# Reading a nanobody interface with 3-dehydroquinate dehydratase

The starting design is a 114-residue nanobody that lies across strands and flanking helices of its target, 3-dehydroquinate dehydratase.

Starting design: QVQLQESGGGLVQAGGSLRLSCAASGSISDNDSAGWYRQAPGKQREFVAISSGSFKFYAGSVKGRFTISRDNAKNTVYLQMNSLEPEDTAVYYCNVSRKSGKYWGQGTQVTVSA

Target: MKIAIIHGPNLNMLGKRSKEHYGILTLDEICDMIIEKFPSVDFIFFQSNHEGQIIDFIQDVYVDGLVINAGAYTHTSIAIRDALEILTIPKIEVHLSNIYLREPFRHTNYIKDVVLKTFYGEKELSYLKGIQFLVEKIQEIK

Predicted structure:
Amino acid sequence: MKIAIIHGPNLNMLGKRSKEHYGILTLDEICDMIIEKFPSVDFIFFQSNHEGQIIDFIQDVYVDGLVINAGAYTHTSIAIRDALEILTIPKIEVHLSNIYLREPFRHTNYIKDVVLKTFYGEKELSYLKGIQFLVEKIQEIK
Amino acid sequence: QVQLQESGGGLVQAGGSLRLSCAASGSISDNDSAGWYRQAPGKQREFVAISSGSFKFYAGSVKGRFTISRDNAKNTVYLQMNSLEPEDTAVYYCNVSRKSGKYWGQGTQVTVSA
Repeated sequence: MKIAIIHGPNLNMLGKRSKEHYGILTLDEICDMIIEKFPSVDFIFFQSNHEGQIIDFIQDVYVDGLVINAGAYTHTSIAIRDALEILTIPKIEVHLSNIYLREPFRHTNYIKDVVLKTFYGEKELSYLKGIQFLVEKIQEIK
Repeated sequence: QVQLQESGGGLVQAGGSLRLSCAASGSISDNDSAGWYRQAPGKQREFVAISSGSFKFYAGSVKGRFTISRDNAKNTVYLQMNSLEPEDTAVYYCNVSRKSGKYWGQGTQVTVSA
């Protein structure tokens, strides 16, 4: 089983951002936790600050399932939404923070309607819950 | 714990070629994810290339000029860099994601003179 995990802009700076919203873990620490929790899954981790690179990756990737935390592009990128919509594989969305308790401009989510479920507001635990759900969905289809 | 050691960097004139190597201290399977990122002075680290099984993906700025490959028998990942440009000047980092974790090398300097 192979799963791609996409991280959008500024998520490479985790550990230097608000601890209240994002927790204390770096992106590499989150990735290591994911690998440890799901040792039977082959992960592709990809991070980019560039919308076009994320779109190109989505178009070319060959995996059984996809996890996306699009960062700020969640609230602005119809282009990423449309790229995700083309994929027929199971997809889930993750946020570290509860975006609905933050600034009003974070309440628009262009990604939520092209994924199976959004997991948010539980920091790194949102990834574990989301990936467990995704693994079960992939196994259900296969 | 896997240790990664990059080599093959150096000074080259524009239009030239370099081959970077990344030697891993343990075995690398076909399904392990291996990649290259780079960081120019004063910039954030940016994606260059990734390989996992038969899947390969490149940054648009290097596509057609750079080729990622690996030799699992030697536990080594390569980046062939052709038609080098001054904008390719950076420290190049290898990374590997496998069952035991996600690992980074210390980096190798590539300098492309005009």

Numbering is sequential along each chain and follows no antibody scheme. All structures and effects on binding are computed rather than measured.

In CDR1, binder N31 forms a backbone hydrogen bond to target K2. In CDR2, binder S52 bonds to the same lysine, while binder F55 and F57 cover a patch that includes target I44, F46, V61 and the target's own F57. In CDR3, binder S97 meets target F45, binder K99 meets target P39, and binder K102 forms a salt bridge with target D28. The binder's framework adds contacts through Q44, F47 and W104.

Each round alters the running best, initially this design. Substitutions always refer to the binder.

## Round 1

Q: What is the predicted net effect of N31->A on binding?

A: A large net loss. Asparagine rests against target D42 and makes the backbone hydrogen bond to target K2. With alanine, no reliable complex emerges, so the side chain may help position CDR1.

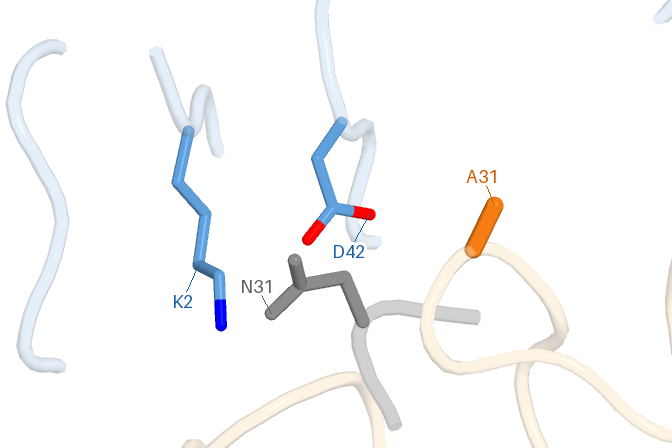
N31->A beside target K2 and D42, with the old side chain gray, the new one orange and target residues blue. Each close-up shows one of several predicted models, with close polar atoms joined by dashes; the text goes by what most predictions agree on, which may be fewer bonds.

## Round 2

Q: Does I50->T in CDR2 raise predicted binding?

A: It doesn't; it lowers it sharply. Isoleucine only grazes target I44 and F45, yet the threonine variant cannot be placed with confidence. Such light contacts do not explain the loss.

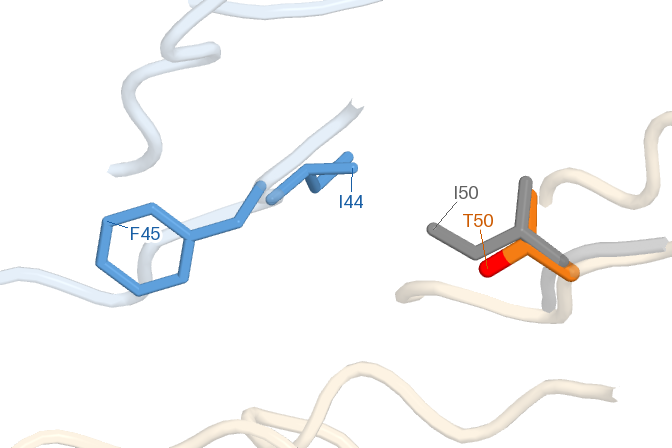
I50->T laid onto the earlier pose, near target I44 and F45.

## Round 3

Q: In which direction does G101->Y in CDR3 push predicted binding?

A: Downward. Glycine brushes target D32 and I35, and tyrosine brushes only the aspartate. Neighbouring binder K102 loses contact with target C31 and F45, and binder Q44 loses its hydrogen bond to target N49, suggesting a disturbed fit.

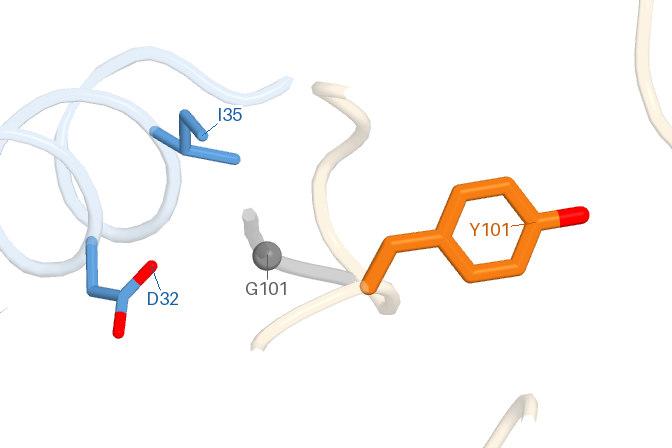
G101->Y near target D32 and I35.

## Round 4

Q: Is S52->Y expected to weaken binding?

A: Yes, greatly. Serine hydrogen-bonds to target K2 and sits against target I44. The variant has no dependable placement, perhaps because the ring is too bulky there.

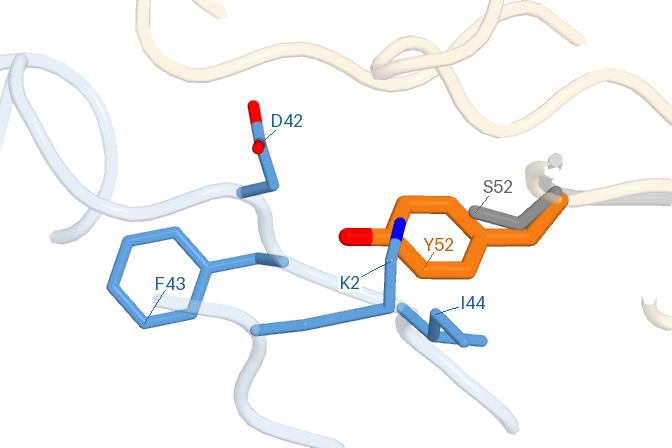
S52->Y laid onto the earlier pose, with target K2, D42, F43 and I44.

## Round 5

Q: Up, down or flat: how do N31->D, F57->L, S97->Q and K102->Y together affect modelled binding?

A: Far down. The original residues touch the target from all three loops, including at target D42, F45 and F46. The variant's position is uncertain, and no single substitution can be blamed.

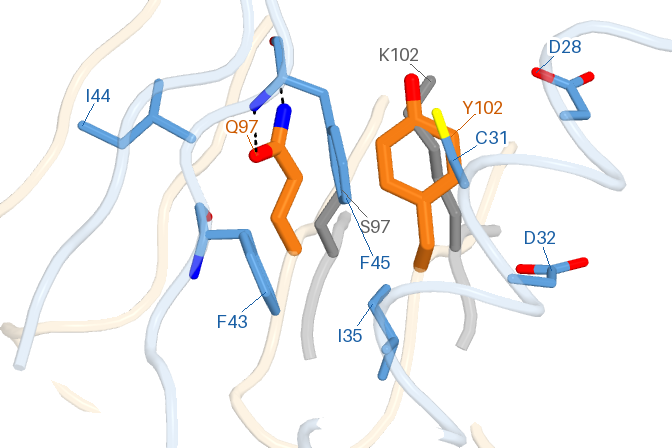
K102->Y and S97->Q near target D28, C31, D32 and F45.

## Round 6

Q: Does predicted binding get worse or better with N31->G, F55->I, S100->D and G101->A?

A: Much worse, most likely. No convincing complex forms. Losing the binder F55 ring from target I44, F57, D60 and V61 could matter, but that substitution is not tested alone.

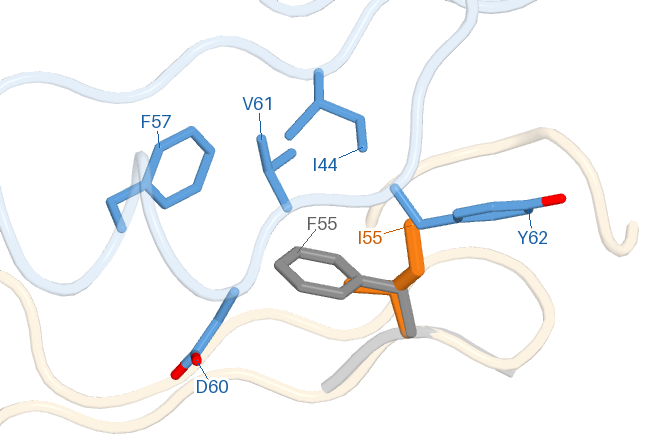
F55->I laid onto the earlier pose, with target I44, F57, D60 and V61.

## Round 7

Q: What net effect on binding is computed for N31->Q, F55->V, S97->W and K99->Y?

A: A large net loss. Binder F55 shrinks, while large rings replace the residues facing target F45 and P39. Either could spoil the fit, but the variant gives no trustworthy contacts to examine.

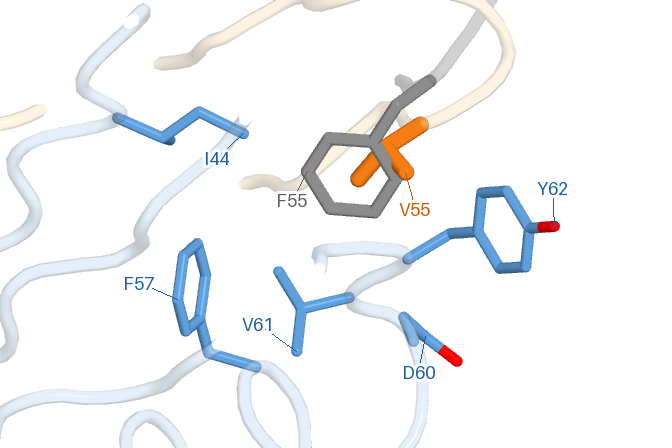
F55->V near target I44, F57, D60 and V61.

## Round 8

Q: Does G101->K raise predicted binding?

A: It doesn't; it lowers it. Lysine makes fuller contact with target D32 than glycine does, but the binder loses contacts with target F45, N49 and Q53. As with tyrosine, a large side chain here seems to unsettle other parts of the interface.

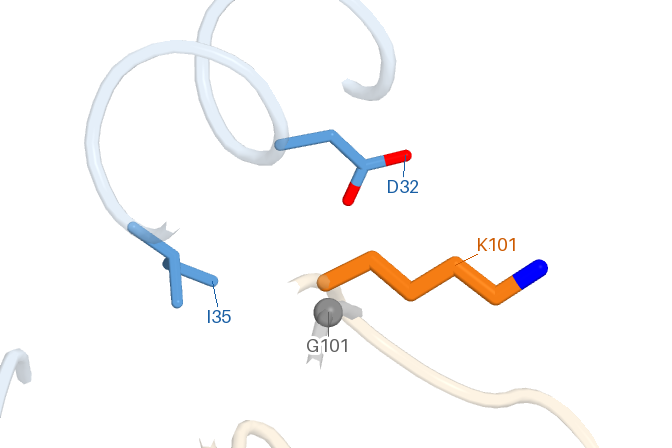
G101->K near target D32 and I35.

## Round 9

Q: In which direction does K102->Y alone push modelled binding?

A: Upward, and this variant becomes the running best. Tyrosine gives up the salt bridge but keeps the backbone hydrogen bond to target D32 and lies against target D28, C31, D32, I35 and F45. A broad ring plausibly suits this partly nonpolar surface.

Elsewhere, binder K99 gains a salt bridge with target D42, although the like-charged binder D32 also approaches that residue and binder N31 loosens its contacts.

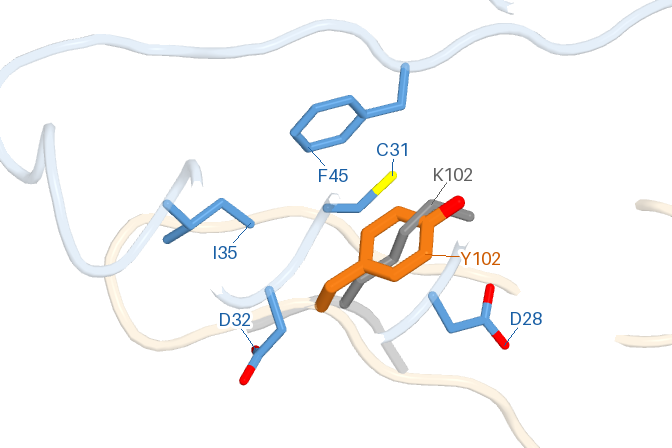
K102->Y with target D28, C31, D32, I35 and F45.

## Round 10

Q: Are S52->R, F55->D, F57->I and G101->Y together expected to weaken binding?

A: Yes, severely. Both CDR2 rings are removed, and no reliable placement remains. An aspartate facing target D60 and nonpolar I44 and V61 looks unfavorable, though its share of the loss is unknown.

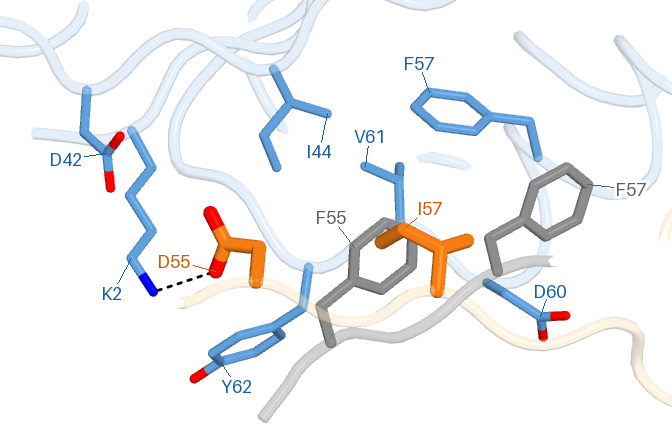
F57->I and F55->D near target I44, F57, D60 and V61.

## Round 11

Q: Up, down or flat: how does A59->Y in CDR2 affect predicted binding?

A: Down. Alanine only skims target Q53, whereas tyrosine rests against target H50 and Q53 and hydrogen-bonds to the histidine. These added contacts do not explain the decline.

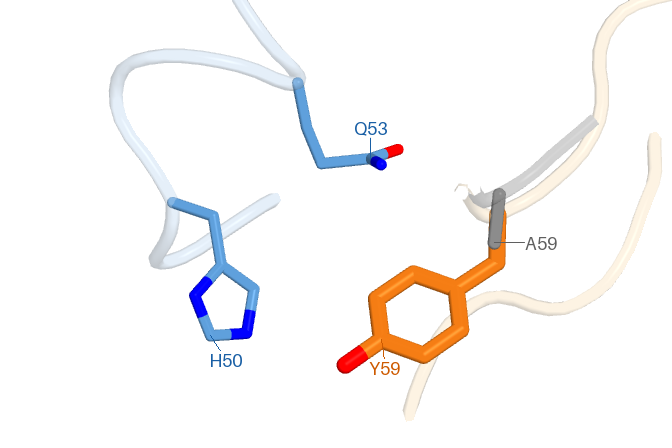
A59->Y beside target H50 and Q53.

## Round 12

Q: Does computed binding get worse or better with N31->Y, S52->D, F57->Y and G101->M?

A: Much worse, most likely. Binder F57 ordinarily nestles among target F46, Q53, D56, F57 and D60. An added hydroxyl might fit poorly there, but the complex is uncertain and the other substitutions could equally be responsible.

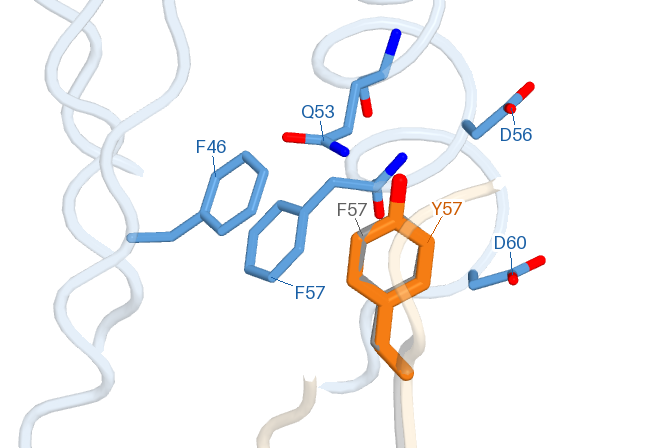
F57->Y laid onto the earlier pose, with target F46, Q53, D56, F57 and D60.

## Round 13

Q: What is the predicted net effect on binding of S33->V, A34->V, K99->T and Y102->R?

A: A large net loss. The set removes both the lysine paired with target D42 and the ring covering target C31, I35 and F45. Either may contribute to the lack of a settled pose.

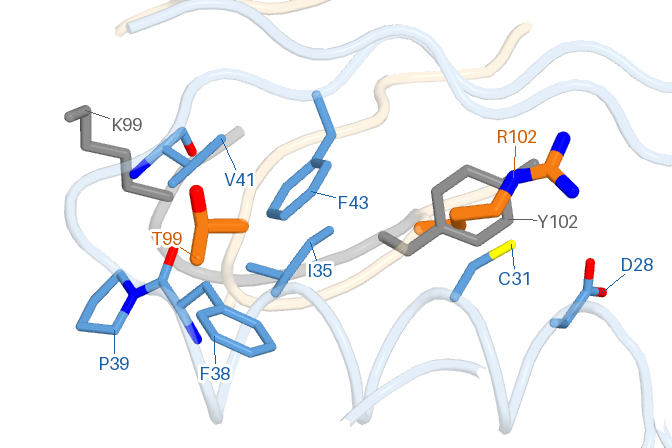
Y102->R and K99->T laid onto the earlier pose, near target D28, C31, I35 and P39.

## Round 14

Q: Do N31->L, S52->A, F55->K and Y102->F raise modelled binding?

A: They don't; they lower it steeply. Alanine lacks serine's hydroxyl for bonding to target K2, and lysine brings charge to a largely nonpolar patch. With no credible complex and several substitutions, these remain possible causes only.

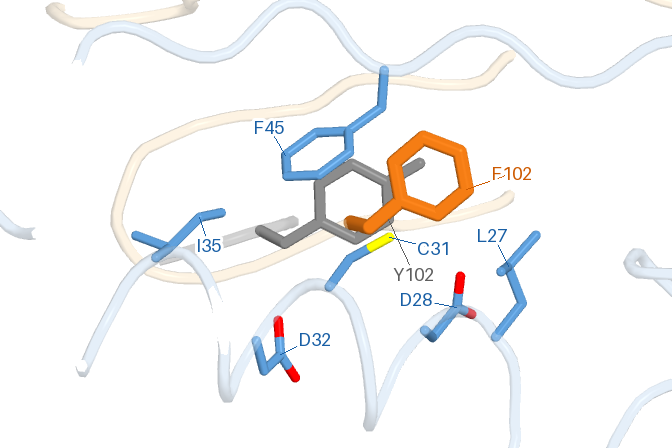
Y102->F near target D28, C31, D32, I35 and F45.

## Round 15

Q: In which direction does S100->G in CDR3 push predicted binding?

A: Upward, so it joins K102->Y in the running best. Serine has no lasting target contact, and glycine just brushes target I35. Binder F47 regains target Q53 and binder S52 adds a backbone hydrogen bond to target K2, while binder K99 loses its salt bridge. Glycine may let the loop settle more easily.

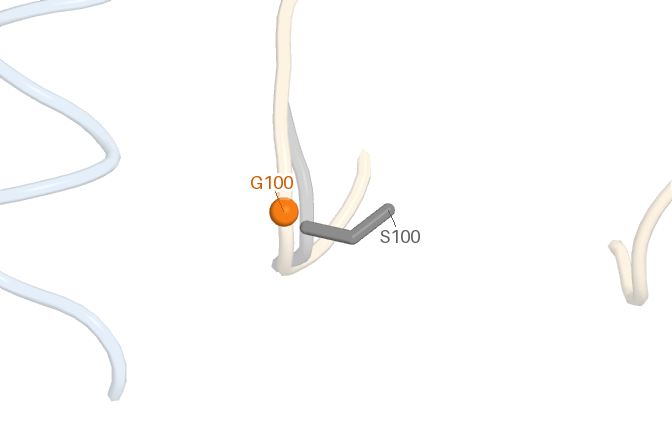
S100->G, with no target residue close enough to be drawn.

## Round 16

Q: Is S33->V in CDR1 expected to weaken binding?

A: Yes, greatly. Serine lightly touches target F43 and I44, while valine presses against the isoleucine. Binder S52 loses both its contact with target I44 and its backbone hydrogen bond to target K2, suggesting that valine disturbs this neighbour.

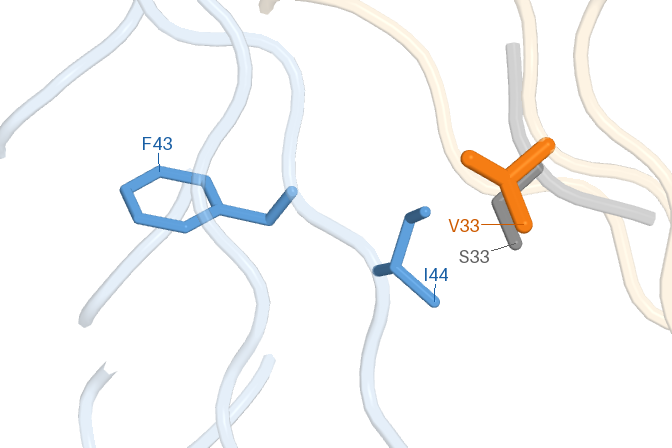
S33->V beside target F43 and I44.

## Round 17

Q: Up, down or flat: how do S33->V, S52->T, K56->R and S97->V together affect predicted binding?

A: Up, and all four enter the running best. Binder V33 and T52 now share target I44, and threonine keeps a hydrogen bond to target K2. Binder V97 reaches target F43 as well as F45, while binder position 56 makes no lasting contact before or after.

Small branched side chains plausibly suit this nonpolar strand. Since S33->V alone does badly, its effect depends on its companions, but none can be credited individually.

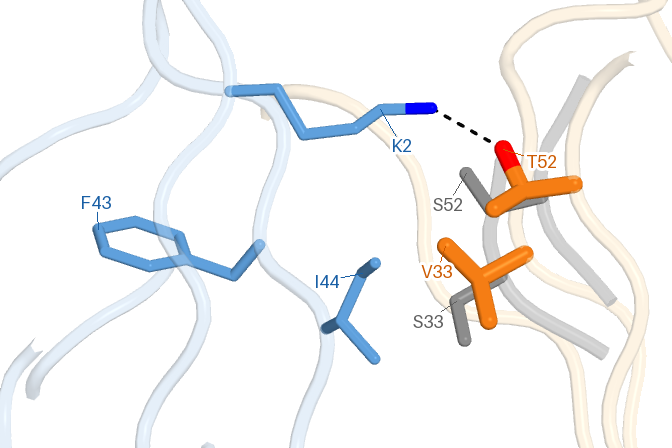
S52->T and S33->V with target K2, F43 and I44.

## Round 18

Q: Does predicted binding get worse or better with F57->L, V97->L, R98->L and Y102->L?

A: Much worse, most likely. The nanobody adopts a different pose. Binder position 57 leaves target F46 and F57 for target L25 and E29, while binder positions 97 and 102 leave target F45 for target L125, L128, K129 and Q132. The leucines together appear unable to hold the original site.

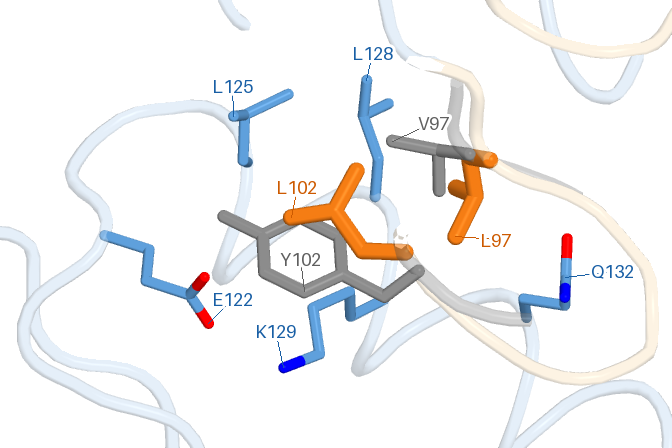
Y102->L and V97->L, with the old binder laid onto the new pose, near target L125, L128, K129 and Q132.

## What this target wants from a binder

The overall best design comes from round 17 and is predicted to bind far better than the start. It carries S33->V, S52->T, K56->R, S97->V, S100->G and K102->Y, and its interface is modelled with confidence.

Final design: QVQLQESGGGLVQAGGSLRLSCAASGSISDNDVAGWYRQAPGKQREFVAISTGSFRFYAGSVKGRFTISRDNAKNTVYLQMNSLEPEDTAVYYCNVVRKGGYYWGQGTQVTVSA

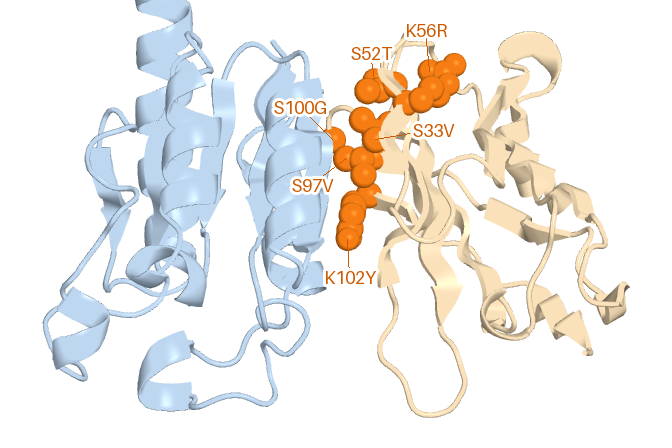
The final complex, with the target pale blue, the binder pale orange and side chains that differ from the start as orange spheres.

The predictions favor aromatic rings against the target's helices. Binder F55 and F57 flank target F57, while binder Y102 covers target C31 and F45 and hydrogen-bonds to target D28, which also pairs with framework R45.

Along the strand bearing target F43, I44 and F45, they favor compact side chains in combination: binder V33, T52 and V97, with the threonine bonding to target K2. They also favor retaining binder N31, I50 and A59, and having glycine at binder positions 100 and 101. In the final model, binder G100 forms a backbone hydrogen bond with target P39, and binder K99 pairs with target D42.

The predictions discourage bulky residues at binder positions 52, 59 and 101, S33->V on its own, and sets of substitutions that replace the CDR2 phenylalanines.